# Reshaping a minibinder against an OmpR/PhoB-type protein

A methionine on a target loop nestled against a strand and a helix of the starting minibinder. That loop belonged to an OmpR/PhoB-type domain-containing protein from Chloroflexota. Nothing here was measured: all structures and binding effects were computed.

Target: MTDSIQTFYTKDNYLNSLSQSGINYSIIATNLDIEKINTDNSPQIYLIDCENLGDDYINQALDKCNVLKIPTLLLVTKPESYLNDMNFGDFIIMPPTNFELLARVKKLISKSDTSADPNLINIRGLSINKSTYEVTVYNQRIPLRFKEYEMLLLMATNIGKVYSREDLLSQIWGYDYFGGIRTVDVHIRRLRSKIEDGENIFIETVWNVGYRFKN

Starting binder: NEDEEEELEEEEDRIFALIIRAPRELAANGGRRVTVTVQLRNRPPRTYSIRRSQLGPLKRLLLYQARQ

Co-folded model of the target and the binder:
């Protein structure tokens, strides 16, 4: 944990990645930074370093940014009570990957809540809306359990990739899961029963290897 | 420990169902904010006021808290 704080103060590589993307951002990490929020050079987004600010100062920064209608991204070491008010745009648990940071920043800056973006997957009557988590087959809503949704999404975003049972277990349940590997087969069976019929097969068993999403 | 994994998965399902339902409530309220109350296992109930753009952040917060 201490290393994350030192990295943040010394301008981590993820901040360099953000600057290289041409994004106009400002960081709020101290009380002095809060006093500067009303400058004429309004950034597209404020990053708020919560580690160095108390709850009152975090709320003060958020209030100021919200008045200016500039999106906010909280950088947190661990989620705390200040997140419960949901008065920020998004948050990231430190340290982020460059991918996560850029993705969340770009989404906040766009100010667009369009699902005409790449958040919609359509394959042979199956539709997955990654923004609302709604899954339909032939325009009929298919309720999925959380793990079924996560497994479907993983495979449908990596069409043709073969996942072993161990791959699926580790990626969906985690490396420290105590349950048996057969939970993968159970969830595959449940998922197939919900989205497939005799004429439209999405999940293919690859003999002696695992499972894949068929195009 | 197997019971704990099943309880966690059931809690994840409840969180997921809540997040899926919220957009319907937002639409019914004219797309503004909705108030949802969530009670995670072994935690007091919490009330959130959310907009459509906050579905993702709320889901991540709740799933993180459920796994703690």
């Amino acid at each position: 944990m201490t290393d994350s704080i030192q990295t943040f103060y010394t301008k981590d590589n993820y901040l360099n990645s953000l600057s290289q993307s041409g994004i106009n951002y400002s960081i709020i990490a101290t009380n002095l930074d809060i006093e500067k929020i009303n400058t004429d050079n309004s950034p597209q987004i404020y990053l708020i370093d919560c580690e160095n600010l108390g709850d009152d100062y975090i709320n003060q920064a958020l209030d100021k940014c919200n008045v200016l209608k500039i999106p906010t991204l909280l950088l947190v070491t661990k989620p705390e009570s200040y997140l419960n008010d949901m008065n920020f745009g998004d948050f990231i648990i430190m340290p982020p990957t460059n991918f996560e940071l850029l993705a969340r920043v770009k989404k906040l800056i766009s100010k667009s809540d369009t699902s005409a973006d790449p958040n919609l997957i359509n394959i042979r009557g199956l539709s997955i809306n990654k923004s609302t988590y709604e899954v339909t087959v032939y325009n009929q809503r298919i309720p999925l359990r959380f793990k079924e949704y996560e497994m479907l999404l993983l495979m449908a975003t990596n069409i043709g990739k073969v996942y072993s049972r161990e791959d699926l277990l580790s990626q969906i349940w985690g490396y420290d899961y105590f349950g048996g590997i057969r939970t993968v087969d159970v969830h595959i069976r449940r998922l197939r029963s919900k989205i497939e019929d005799g004429e439209n097969i999405f999940i293919e068993t690859v003999w002696n290897v695992g499972y894949r999403f068929k195009n | 420990n197997e019971d704990e994994e099943e309880e966690l998965e059931e809690e994840e399902d409840r969180i997921f169902a809540l997040i899926i339902r919220a957009p319907r409530e937002l639409a019914a309220n004219g797309g503004r904010r909705v108030t949802v109350t969530v009670q995670l296992r072994n935690r007091p109930p919490r009330t959130y006021s959310i907009r459509r753009s906050q579905l993702g952040p709320l889901k991540r917060l709740l799933l993180y808290q459920a796994r703690q």

Each candidate was compared with its parent, the best design at that point. Positions up to 68 below are the binder's, and all higher ones are the target's.

## 1. I20V, L26I and P57N

With I20V, L26I and P57N, predicted affinity rose, and this candidate became the parent. In helix 2, proline had rested against the target's D90. Asparagine instead hydrogen-bonded to the G89 backbone and leaned on F91, a plausible source of the gain. The helix 1 substitutions changed little: position 20 still grazed the target, and 26 had no lasting contact.

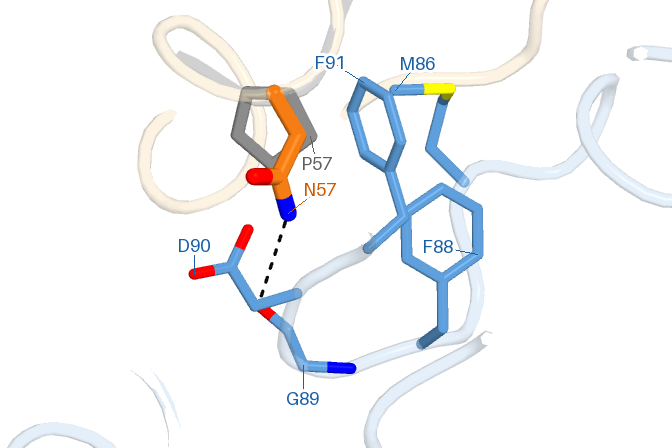
P57N near target G89, D90 and F91, with the old side chain gray, the new one orange and target residues blue. These views use one predicted model apiece and draw its polar contacts as dashes; the text follows the consensus of the predictions, so the two can differ.

## 2. E12D, R52Y and L61H

E12D, R52Y and L61H made predicted binding far weaker. No reliable pose emerged, so only the parent's contacts offered clues. In helix 1, E12 had formed a salt bridge with target K147, which a shorter aspartate might not reach. In helix 2, R52 had been marginal, but L61 had occupied a hydrophobic patch of P79, L83 and F91, probably uninviting for polar histidine.

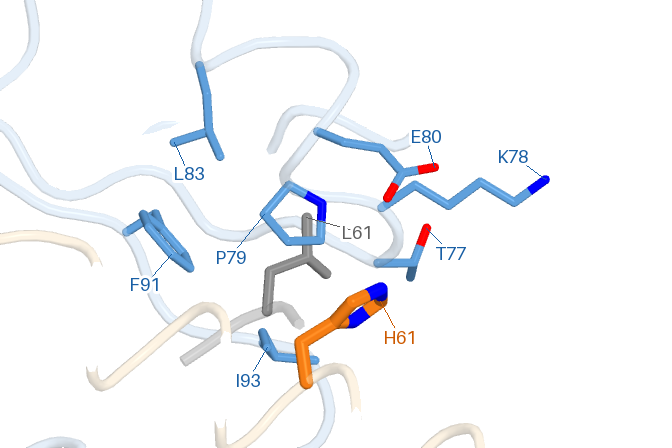
L61H near target P79, L83 and F91.

## 3. D13N, F16M and N57D

After D13N, F16M and N57D, the modelled interaction weakened sharply, leaving no trustworthy pose. Helix 1 gave up both the charge that paired D13 with target R145 and the ring that lay among Y133, F146 and Y149. Aspartate at 57 also lacked asparagine's hydrogen-bond donor. Any of these could have mattered.

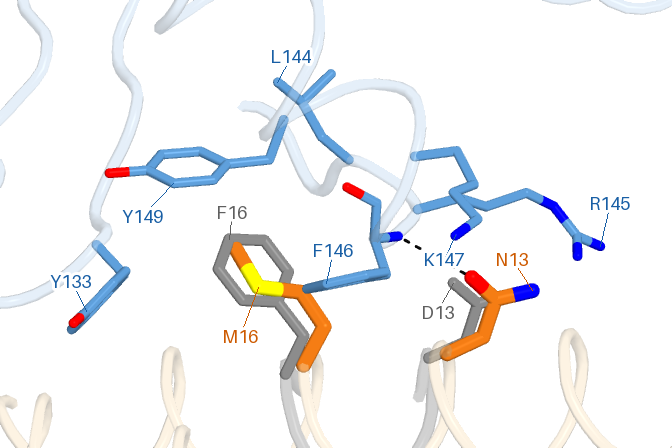
F16M and D13N near target Y133, R145, F146 and Y149.

## 4. E5V and L61Y

Predicted affinity fell with E5V and L61Y. Valine, early in helix 1, kept glutamate's contact with target Y177. Tyrosine retained leucine's hydrophobic partners and added a hydrogen bond to E80, but binder E9 and Q54 lost polar contacts. The larger ring may have nudged the interface out of alignment.

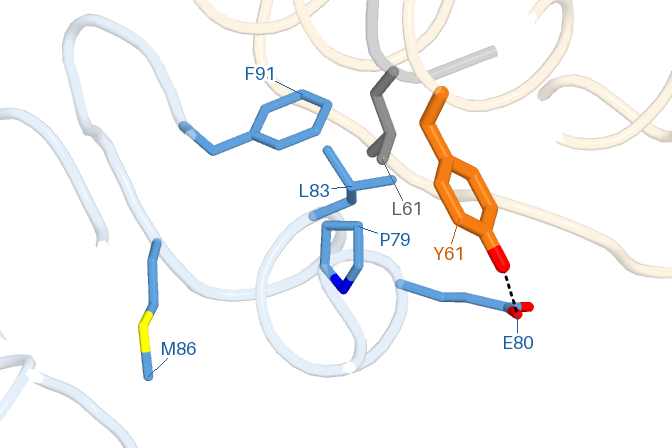
L61Y near target P79, E80, L83 and F91.

## 5. R24W and Y64M

The candidate carrying R24W and Y64M had much weaker predicted binding. In helix 1, arginine had lain against the like-charged target R141, whereas tryptophan found no stable partner. In helix 2, methionine kept tyrosine's contact with I93 but exchanged P79 for F91. The binder shifted, perhaps because a flexible chain braced it less well than a ring.

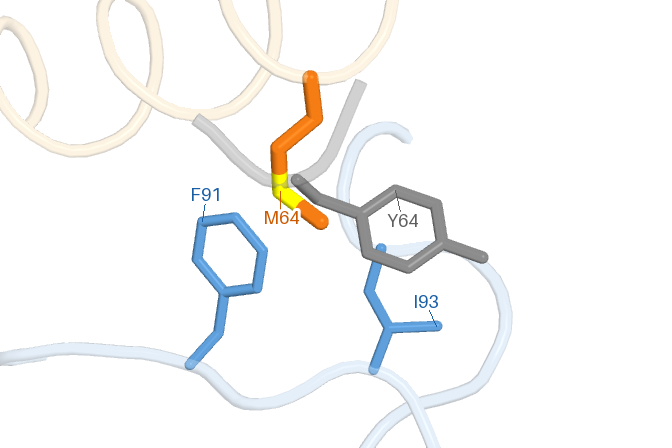
Y64M near target F91 and I93, with the old binder superimposed on the new pose.

## 6. E12N, I19A and Y48Q

E12N, I19A and Y48Q greatly weakened the modelled interaction. Helix 1 lost E12's salt bridge to target K147 and I19's contact with Y133. On strand 2, glutamine hydrogen-bonded to N84 but no longer covered M86 as tyrosine had. The binder adopted a different pose, possibly because several anchors went at once.

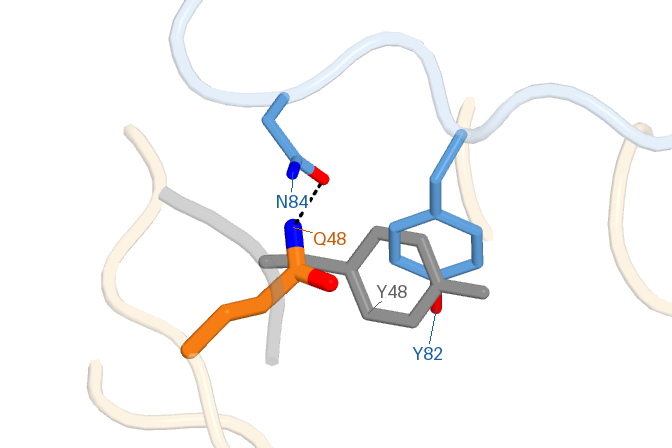
Y48Q near target Y82 and N84, with the old binder superimposed on the new pose.

## 7. Y48V, S49A and L58F

With Y48V, S49A and L58F, predicted binding was weaker. Valine touched target L83 instead of N84 and M86, and position 49 lost its backbone hydrogen bond to N84. Alanine has the same backbone groups as serine, so the strand had probably moved. In helix 2, phenylalanine kept M86 and added L83, apparently without compensating.

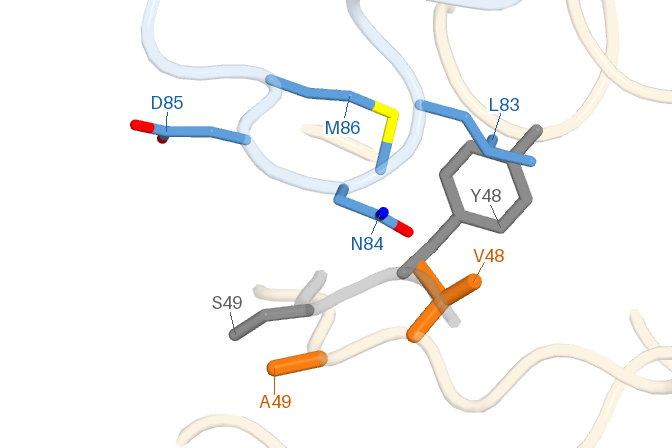
Y48V and S49A near target L83, N84 and M86.

## 8. E5R, E9T and L61A

For E5R, E9T and L61A, predicted affinity fell steeply. The pose was too uncertain to interpret. In the parent, E5 had touched target Y177, and E9, one turn along, had paired with R145 and H187. Removing these acids beside a basic surface could have hurt, as could leaving L61's hydrophobic patch underfilled.

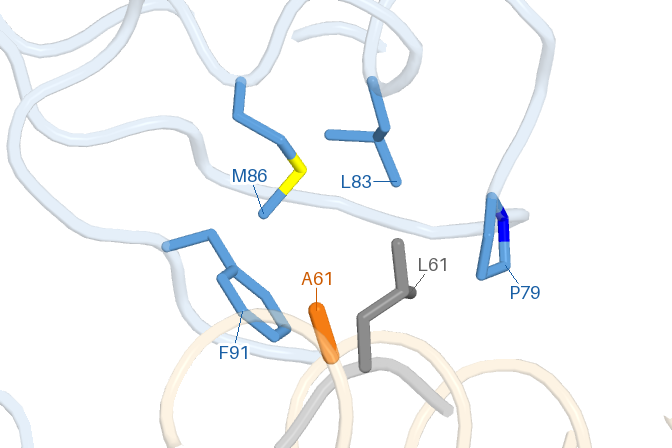
L61A near target P79, L83 and F91, with the variant superimposed on the parent's pose.

## 9. P23G and R52E

P23G and R52E strengthened the modelled interaction, and both were carried forward. Glycine gave up proline's contact with target T132, while glutamate settled against that residue, which arginine had only brushed. Binder R24 and R46 gained salt bridges to E134 and E80, although E9 lost contacts. The benefit may have come from this broader readjustment.

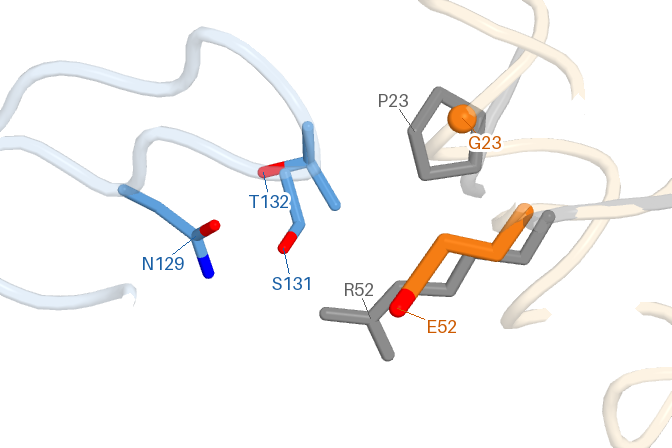
R52E and P23G near target N129, S131 and T132.

## 10. E5D and L63A

Predicted binding was far weaker with E5D and L63A. Both shortened side chains fell out of contact: position 5 with target Y177, and position 63, in helix 2, with F146. Uncovering that aromatic ring seemed a likely cost, though the substitutions were not tested separately.

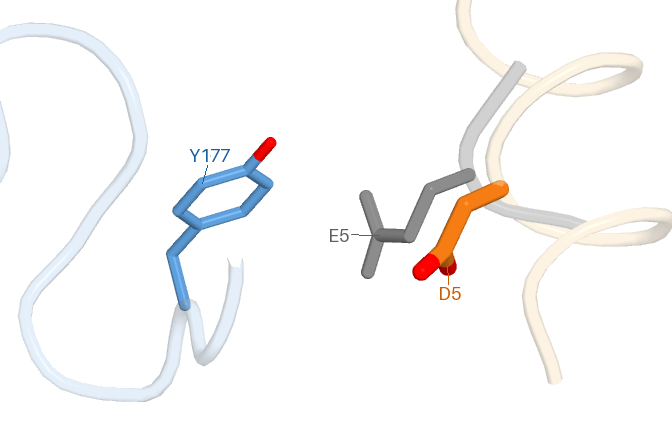
E5D near target Y177.

## 11. E5R, R24K and K59E

Combining E5R, R24K and K59E brought a large fall in predicted affinity. Arginine at 5 added a hydrogen bond to target Y177, and glutamate at 59, in helix 2, added one to Y133. However, that glutamate sat near the negative E150, while lysine at 24 lost the E134 salt bridge and stayed beside positive R141. Poor charge matching may have outweighed the new bonds.

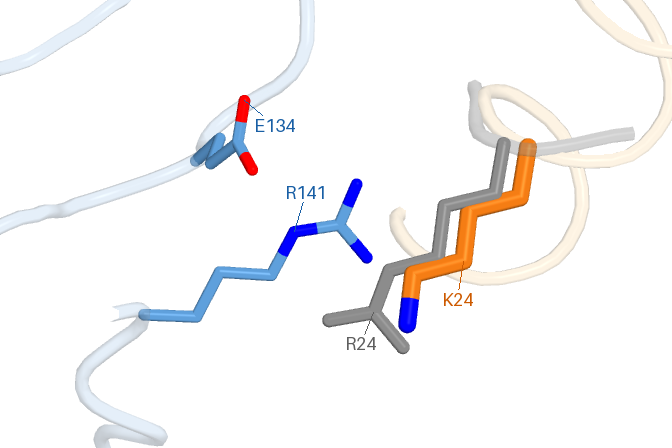
R24K near target E134 and R141.

## 12. Q54N and K59M

The modelled interaction grew stronger with Q54N and K59M, making this candidate the parent. Asparagine, in helix 2, preserved glutamine's packing and backbone hydrogen bond at target M86. Methionine kept lysine's contact with Y133 and also reached F146, suggesting that an uncharged, flexible chain suited these aromatic rings.

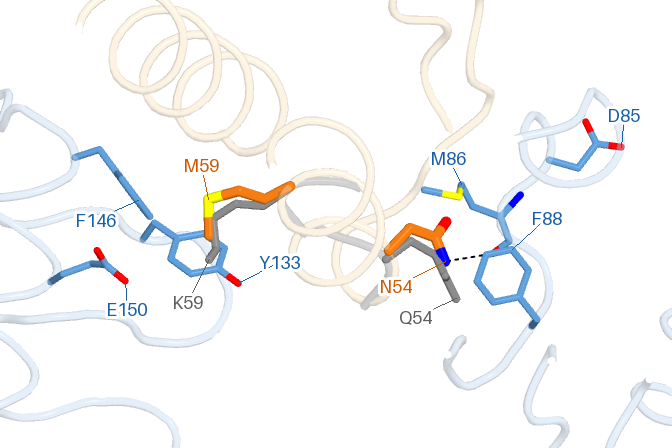
Q54N and K59M near target M86, Y133 and F146.

## 13. N54Q and N57L

N54Q and N57L left predicted affinity essentially unchanged, so the parent stayed. Glutamine kept the hydrogen bond to target M86 but not the packing. Leucine gave up the G89 hydrogen bond and nestled against M86, F88 and F91. Hydrophobic contact may have offset the lost polar bond.

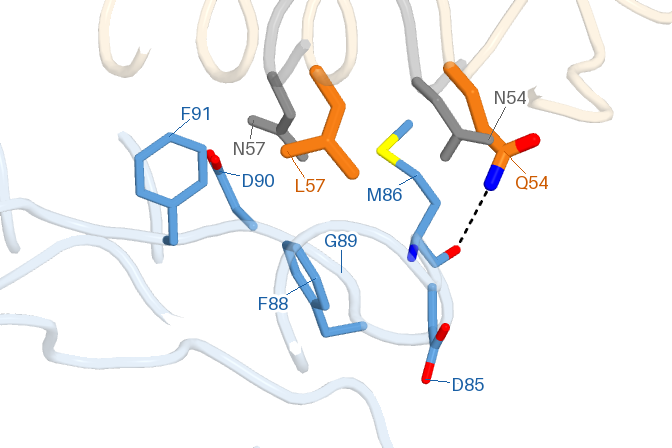
N57L and N54Q near target M86, F88, G89 and F91.

## 14. F16A and N57A

With F16A and N57A, predicted binding became much weaker. Phenylalanine had spanned target Y133, L144, R145, F146 and Y149, whereas alanine reached only F146. Alanine at 57 still touched F91 but offered neither asparagine's hydrogen bond nor leucine's bulk. Both sites were probably underfilled.

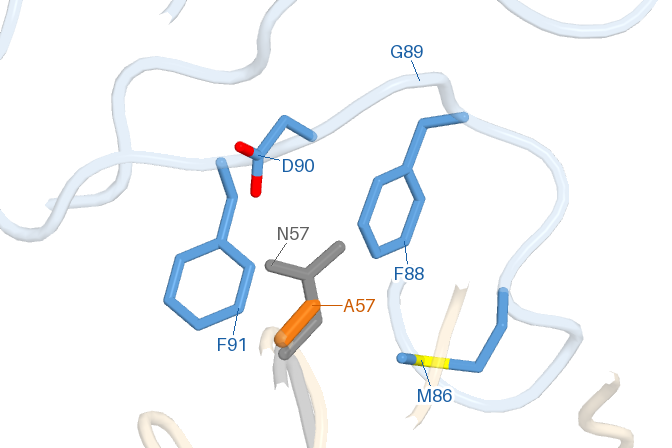
N57A near target M86, G89 and F91.

## 15. T47L and N57D

T47L and N57D lowered predicted affinity. Position 47, on strand 2, merely skimmed target N84 before and after. Aspartate touched F88 but lost the bond to G89 and brought negative charge close to D90, making it the likelier cause.

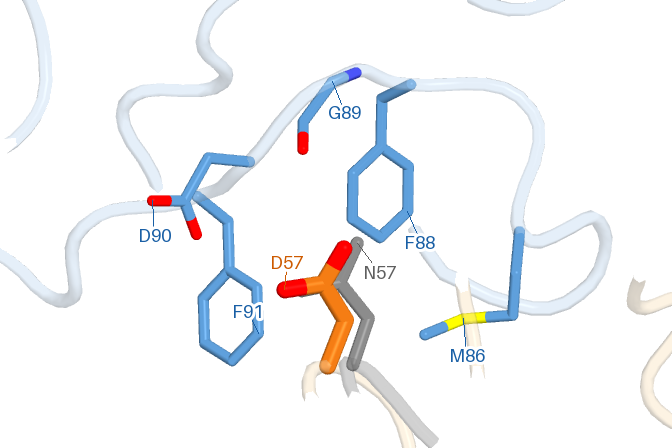
N57D near target F88, G89 and D90.

## What the target wants

Candidate 12 was the best overall, with a confidently modelled interface and far stronger predicted binding than the start. It carried I20V, P23G, L26I, R52E, Q54N, N57 from P57N, and K59M.

Final binder: NEDEEEELEEEEDRIFALIVRAGREIAANGGRRVTVTVQLRNRPPRTYSIRESNLGNLMRLLLYQARQ

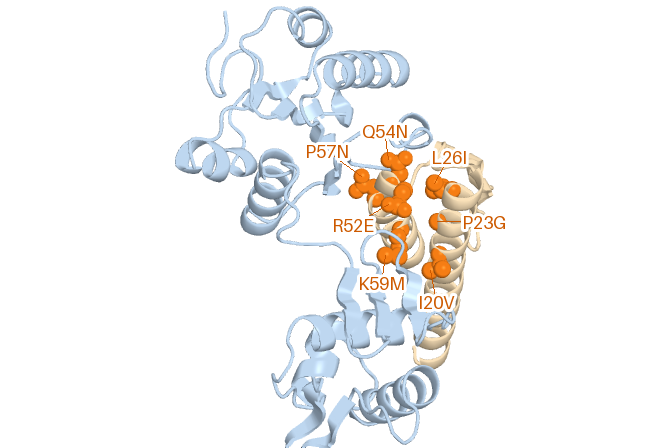
The final complex, with the target pale blue, the binder pale orange and side chains differing from the start as orange spheres.

Because substitutions always came in groups, each position's preference remained an inference. At target Y133, F146 and Y149, the predictions favored hydrophobic cover: an aromatic F16, supported by I19, M59 and L63. Around that patch they favored matched charges, with binder E12 facing K147, D13 facing R145 and R24 facing E134.

Along the target's M86 loop and neighboring surface, they favored Y48 and backbone pairing from S49, an amide at 54, and asparagine or leucine at 57. L61 and Y64 covered the hydrophobic patch around P79, F91 and I93, while R60 paired with D90.

The predictions disfavored shrinking the hydrophobic anchors, replacing L61 with a polar ring, and placing acids at 57 or 59, near the target's own negative charges.